Student: The target is NuoE, a subunit of bacterial NADH-quinone oxidoreductase.

Its sequence: MEANMCEKNCMDEKLANEMKELLKNYSQDKSNLIQILNEVQEKYGYIPKQSQIEISNYLSIPMAEIYGVITFYSRFTLEPKGKYNISVCLGTACFVKGSQAILDRLKERLKIDEGGTTPDGKFSIDATRCVGACGLAPVFTINNEVYGKATVKKLDEVLDEYMKKED

The starting minibinder, 89 residues long: GKEKYIEREIDGEEFRAAMELMENELLVNVYLKGKVMRFKFLKSTPFYYASPEYKVELIMEELKVQLGIPEKMYKKIFKELEEMFKEIQ

A model of the two together, with the target as the first chain:
């Protein structure tokens, strides 16, 4: 028998049990959905599929609706991200040459491509459509903190500060 | 795609909001207090088809949780976002 299959099933069962304990702190009222998702995101760093199943059963909310809520709020993620997720905004109407330079420098500094996470799990990079950023461009964010009118120099300074932070 | 953008000063804070209607989703960004809150209404989910008021209620709850906005500012932001949704959809 494959050890990987046992490990996956044991992890799913462990996660399901942890979710049942977490859910005991909440009534089965559908209005608790966001608060429960917040706690799950904080605990695991994303919303696991098994967690969605347990919440669906507990609150009697269809999986499709839970998925809609998770995808609606950017602070919820379906996949593990780095502790510090760095997004470079490449808005369609306001695509500026500076935004590409910011993204290129970021990839150079972290040694990963967009969509990637550093091996230590500390940083991840994405490039997103950031509507309405024209007055702030070039823009990057670290988690939700906005750094507008950014330069490569500013990116380097900010990144240096985050690299000093402990995990 | 169809776009809407506003910039306001609300109770001493800069407020910006932008919406872009894409082929498969409606993207909404709210900029307030040095932070951006991003929202995505996928056409494959029921939230895309919800009323403007309901969509704004979802956004305002997130703004309240993440930014702790006062009730007075809440009402002003709510009105601005509701108008934007009515115009974009």
């Amino acid at each position: 028998m494959e050890a990987n299959m046992c490990e996956k099933n044991c992890m799913d069962e462990k996660l399901a049990n942890e979710m049942k304990e977490l859910l005991k702190n909440y009534s089965q009222d559908k209005s608790n959905l966001i608060q429960i998702l917040n706690e799950v995101q904080e605990k695991y760093g994303y919303i696991p599929k098994q967690s969605q199943i347990e919440i669906s059963n507990y609150l009697s909310i269809p999986m499709a609706e839970i998925y809609g809520v998770i995808t609606f709020y950017s602070r919820f993620t379906l996949e593990p991200k780095g502790k510090y997720n760095i997004s470079v905004c490449l808005g369609t109407a306001c695509f500026v040459k500076g935004s590409q330079a910011i993204l290129d420098r970021l990839k150079e500094r972290l040694k990963i491509d967009e969509g990637g996470t550093t091996p230590d799990g500390k940083f991840s990079i994405d490039a997103t459509r950031c509507v309405g950023a024209c007055g702030l461009a070039p823009v990057f964010t670290i988690n939700n903190e906005v750094y507008g009118k950014a330069t490569v120099k500013k990116l380097d300074e900010v990144l240096d500060e985050y690299m000093k932070k402990e995990d | 795609g169809k776009e809407k953008y506003i910039e306001r000063e609300i109770d001493g804070e800069e407020f910006r909001a932008a919406m872009e209607l894409m082929e498969n989703e409606l993207l909404v960004n709210v900029y307030l207090k040095g932070k951006v809150m991003r929202f995505k209404f996928l056409k494959s989910t029921p939230f895309y088809y919800a009323s403007p008021e309901y969509k704004v209620e979802l956004i305002m709850e997130e703004l309240k949780v993440q930014l702790g906005i006062p009730e007075k500012m809440y009402k002003k932001i709510f009105k601005e976002l509701e108008e934007m949704f009515k115009e974009i959809q």

What is the site like?

Tutor: The binder's fourth strand makes backbone hydrogen bonds with target F72, S74, N144 and V146. Neighboring strands cover target V131 and L136, and the first helix meets target F72, Y73 and R75. No binder here has been made or tested, so all structures and outcomes are predictions.

Student: The first step is R38Q+F39Y+V65L. In the fourth strand, R38 hydrogen-bonds to target S74 and T141, and F39 rests on target F72. V65, in the first helix, has no steady contact.

Tutor: It comes out behind the starting design, our baseline. The prediction cannot place it reliably, and no single change can be blamed.

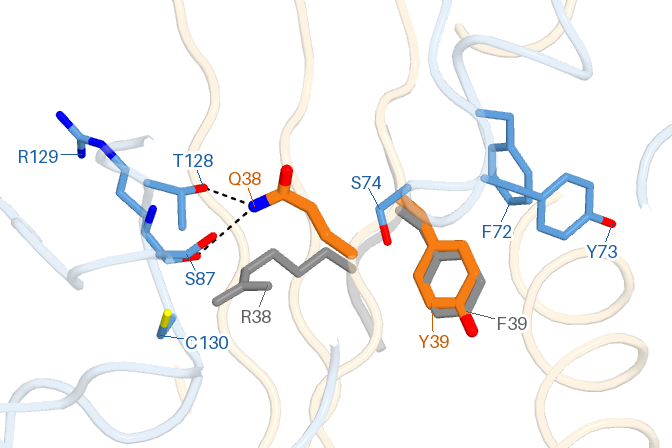
Binder changes R38Q and F39Y near target F72, Y73 and S74, with old side chains gray, new ones orange and target residues blue. These views use one predicted model apiece and draw its polar contacts as dashes; the text goes by what most predictions agree on, which may be fewer bonds.

Student: What about E3R+K35R+L58T? First-strand E3 has no lasting target contact, fourth-strand K35 forms a salt bridge with target E145, and helix residue L58 touches target F72.

Tutor: This falls behind, with an uncertain placement. Arginine keeps the charge at 35, but the smaller, polar threonine may cover target F72 poorly.

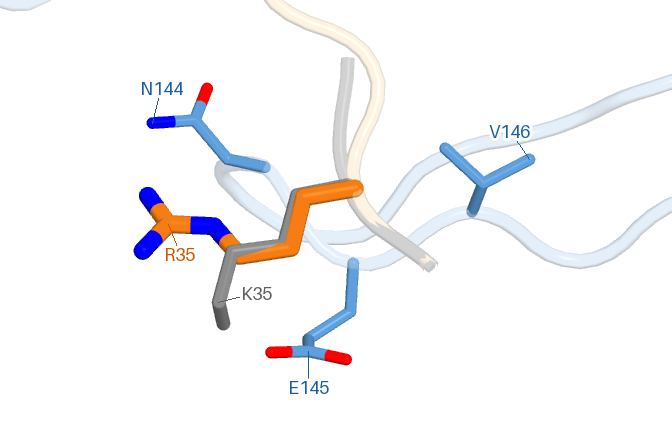
K35R, laid onto the earlier design's pose, beside target N144, E145 and V146.

Student: And F39Y alone, at that contact with target F72?

Tutor: It comes out level, so the baseline stays. Y39 touches target F72 and Y73, while binder R38 loses its bond to target T141. The added hydroxyl seems tolerated.

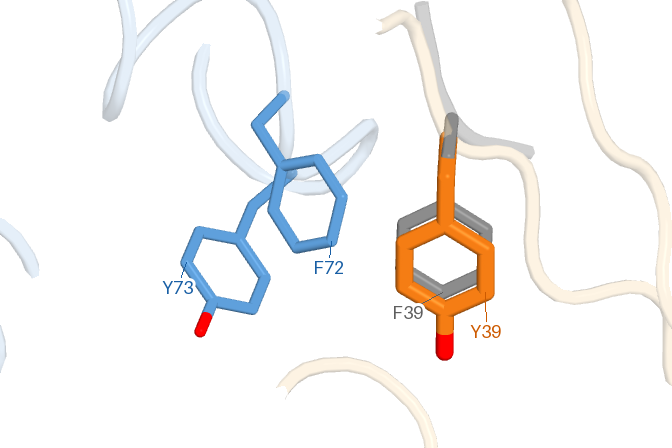
F39Y beside target F72 and Y73.

Student: Next is M22Y, in a loop with no steady hold on the target.

Tutor: The prediction puts it behind and finds no dependable binding position. The contacts don't explain why.

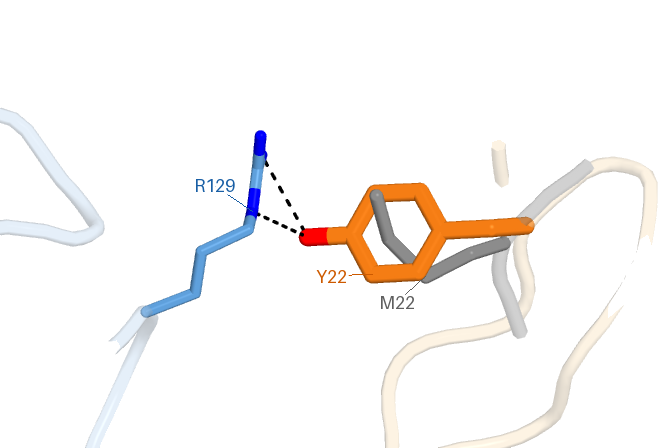
M22Y near target R129.

Student: How about R16Y+K40Y+F41W? Second-strand R16 lies against target L136. In the fourth strand, K40 makes a backbone bond with target F72, and F41 touches that same residue.

Tutor: It comes out far behind, with no reliable placement. These bulky rings may crowd the interface, though their effects can't be separated.

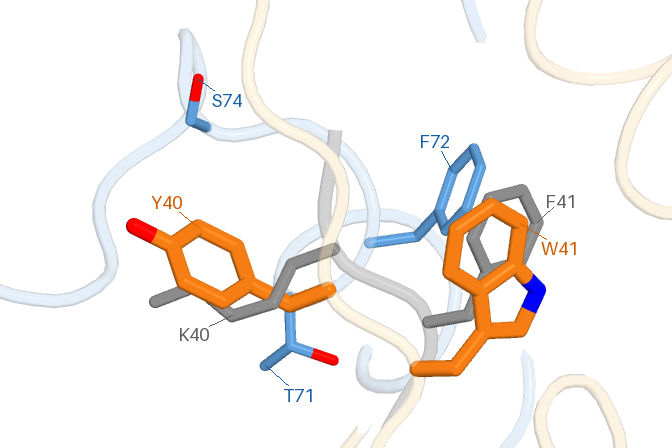
K40Y and F41W near target T71, F72 and S74.

Student: F85L changes a second-helix residue that sits clear of the target.

Tutor: The result is about even, and the change isn't kept. L85 also stays clear. Binder A18 gains contact with target G132, while binder N29 and K40 lose hydrogen bonds to the target backbone.

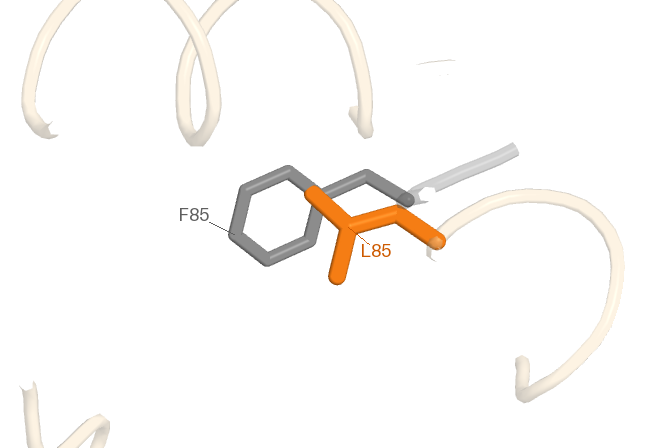
F85L, with no target residue close enough to draw.

Student: What of F39R+I59L? Both F39 and helix residue I59 touch target F72.

Tutor: The pair ends up behind, its position uncertain. A charged arginine probably suits that hydrophobic patch poorly, but leucine's different branching could also matter.

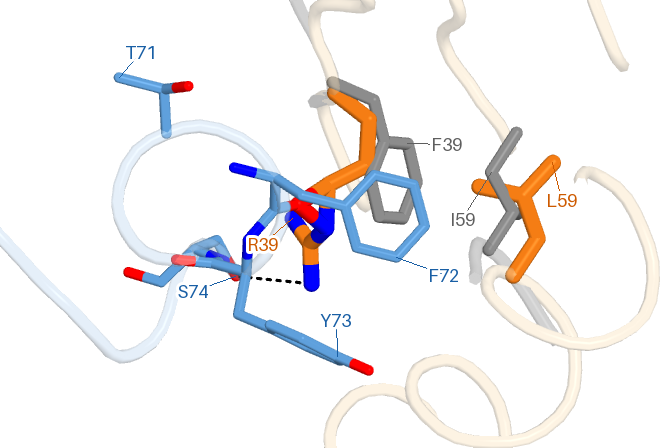
F39R and I59L near target T71, F72, Y73 and S74.

Student: Then F41Q+V65L. F41 leans on target F72, and V65 has no regular partner.

Tutor: This comes out ahead in the prediction and becomes the baseline. Q41 still touches target F72, and L65 grazes target N38 and R75. Binder L27 gains contact with target V131, and binder P46 with target A64. Position 41 apparently needs no ring, though neither change earns the credit alone.

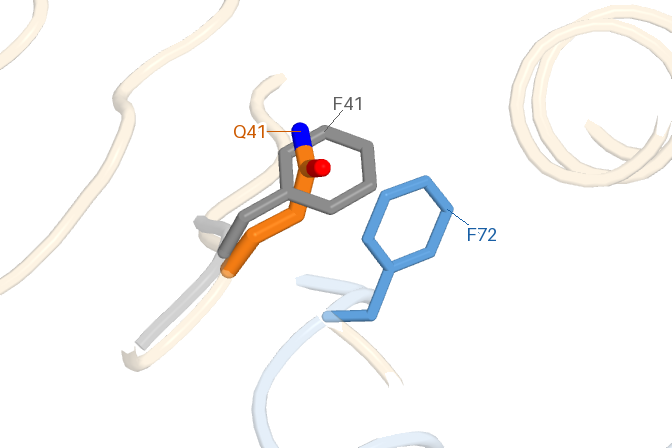
F41Q beside target F72.

Student: P46S replaces that loop proline against target A64.

Tutor: It lands far behind, and the binder has no trustworthy position. Proline restricts the backbone, so serine may leave the loop too loose.

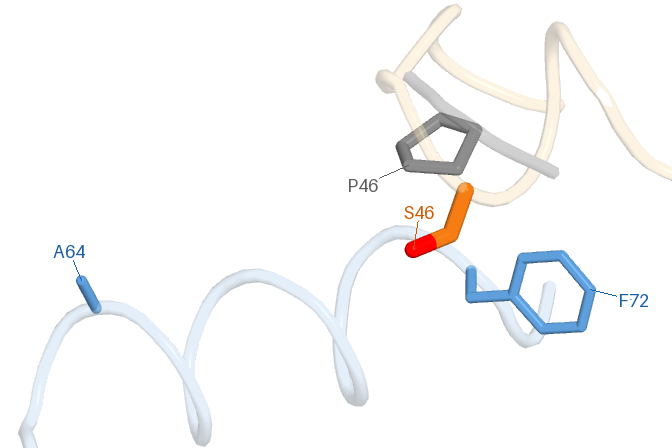
P46S near target A64 and F72.

Student: Now R38Q by itself, where arginine bonds to target S74 and T141?

Tutor: The prediction puts it ahead, making it the new baseline. Q38 keeps the backbone bonds to target S74 but loses T141. Binder L65 settles against target N38 and binder Q66 bonds to target N144, while binder T45 and P46 lose their contacts. A shorter, neutral side chain may let the binder seat better. This change was also in the first step's losing combination, so context matters.

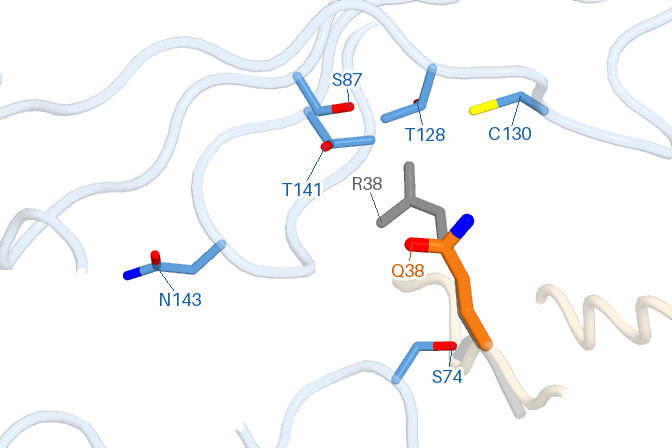
R38Q among target S74, S87, T128, C130, T141 and N143.

Student: Next, R16S+E20Q+Y54R. In the second strand, R16 touches target L136 and E20 touches target V131. Y54, in the first helix, has no steady contact.

Tutor: That comes out far behind. S16 bonds to the backbone of target G132, Q20 only brushes target R129 and C130, and R54 finds no partner. Despite some new contacts nearby, binder A18 and L27 lose target V131, and binder N29 shifts its bond from there to target C130. Uncovering that valine may be the cost.

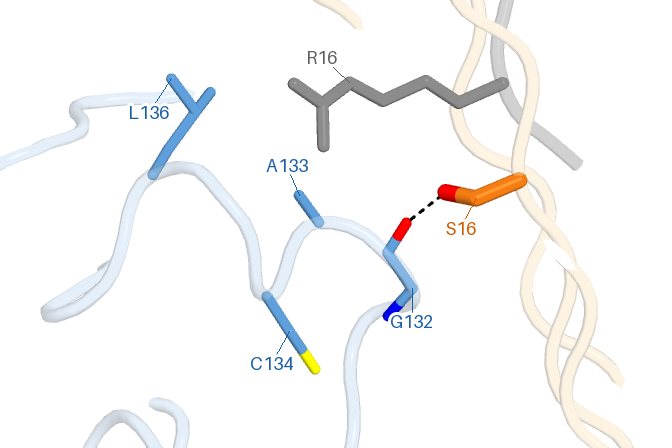
R16S near target G132, A133, C134 and L136.

Student: And M22A+Q38K+I59Q? M22 now touches target R129, Q38 bonds to target S74, and I59 rests against target F72.

Tutor: It finishes far behind. A22 loses its contact, K38 keeps one backbone bond to target S74 and reaches target S87, and Q59 still touches target F72. The restored charge at 38 or lost hydrophobic surface at 22 and 59 could be responsible.

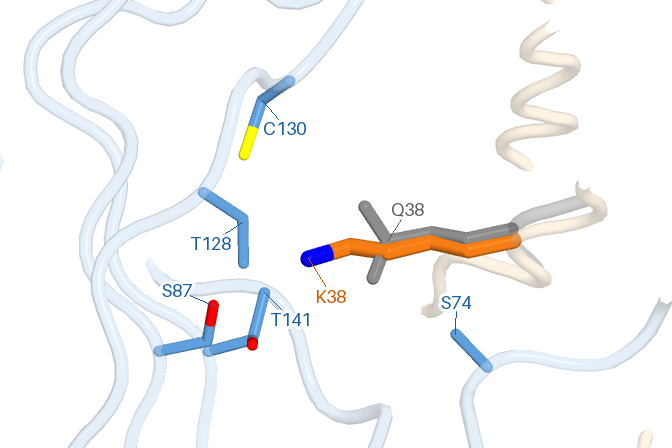
Q38K among target S74, S87, T128, C130 and T141.

Student: T45K alters a loop residue that now has no consistent target contact.

Tutor: The variant drops far behind and cannot be placed with confidence. Contacts give no explanation, though the loop might not accommodate a long, charged side chain.

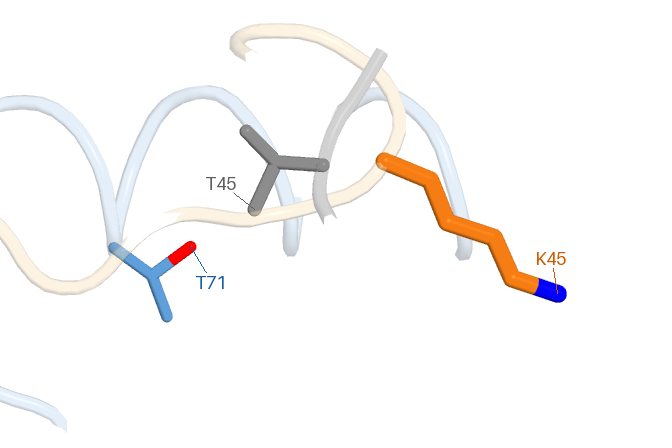
T45K near target T71.

Student: What about K55Y+L65E+Q66G, all in the first helix? K55 skims target F72, L65 touches target N38, and Q66 bonds to target N144.

Tutor: Far behind is the result, with no dependable placement. Glutamate replaces a hydrophobic contact with a charge, and glycine tends to destabilize helices. Either could contribute, as could the tyrosine.

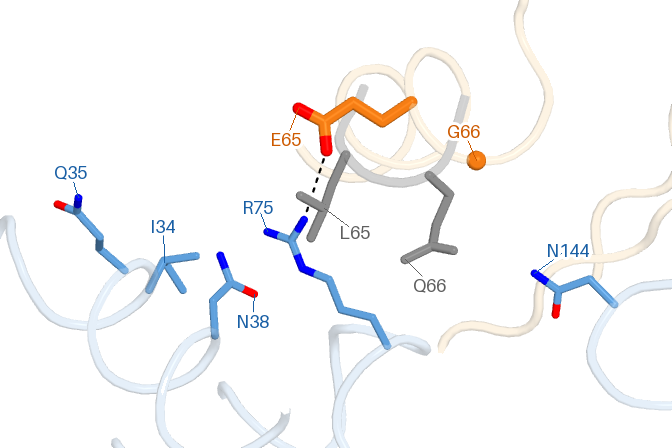
L65E and Q66G near target I34, Q35, N38, R75 and N144.

Student: And Q66L alone, at that hydrogen bond to target N144?

Tutor: It comes out far behind. L66 makes no steady contact, and binder L27, K35 and L65 each lose one, although binder V36 gains a bond to target N144. Perhaps branched leucine cannot reach a useful partner from here.

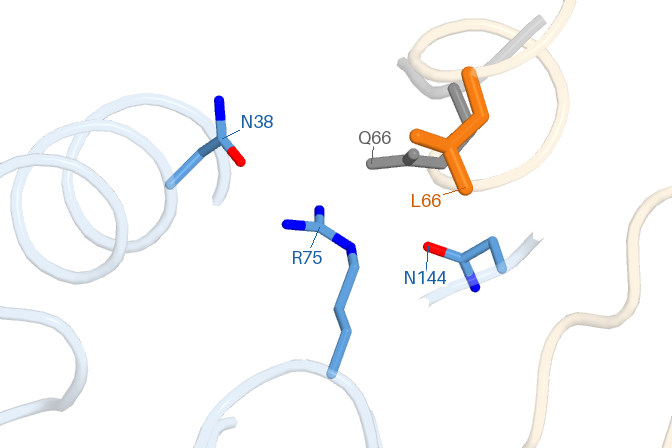
Q66L near target N38, R75 and N144.

Student: Then M37F+F39Y+Q66M. Fourth-strand M37 grazes target N144, F39 touches target F72 and Y73, and Q66 bonds to target N144.

Tutor: This comes out ahead in the prediction and is kept. F37 lies against target N144, Y39 keeps both aromatic partners, and M66 rests on target R75. Binder V36 adds a bond to target N144, and binder L65 reaches target Q35. Flexible methionine may fit where leucine doesn't, and the hydrogen bond at 66 appears dispensable. F39Y alone was level on the starting design, but the credit here can't be divided.

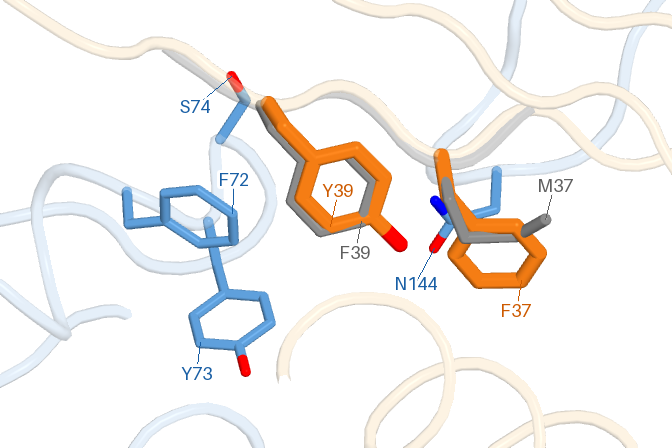
F39Y and M37F near target F72, Y73, S74 and N144.

Student: Which design is best overall?

Tutor: That last one, carrying M37F+R38Q+F39Y+F41Q+V65L+Q66M. It comes out far ahead of the start, with a confidently predicted interface.

Its sequence: GKEKYIEREIDGEEFRAAMELMENELLVNVYLKGKVFQYKQLKSTPFYYASPEYKVELIMEELKLMLGIPEKMYKKIFKELEEMFKEIQ

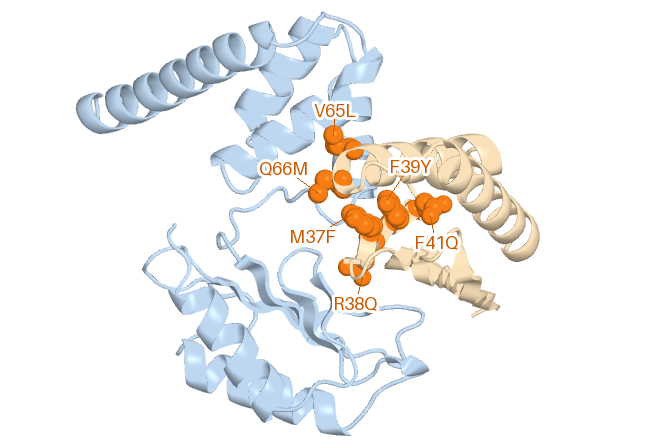
The whole final complex, with the target pale blue, the binder pale orange and side chains that differ from the start as orange spheres.

Student: So what does this target want from a binder?

Tutor: The predictions favor a strand whose backbone, at binder positions 34, 36, 38 and 40, pairs with target V146, N144, S74 and F72. At 38, neutral glutamine is preferred to arginine. Around target F72 and Y73, they favor an aromatic ring at 39 and hydrophobic F47, L58 and I59, while glutamine serves at 41.

The best design also covers target V131 with binder A18 and L27 and bonds to its backbone through N29 and Y31. Binder E20, K35 and E62 form salt bridges with target R129, E145 and R75. Binder F37, L65 and M66 add nonpolar surface at the edge, though each is supported only in combination.

As single changes, the predictions disfavor tyrosine at 22, lysine at 45, serine at 46 and leucine at 66. Less certainly, they warn against charge at 39 or 65, polar residues at 58 or 59, and bulky rings together at 16, 40 and 41.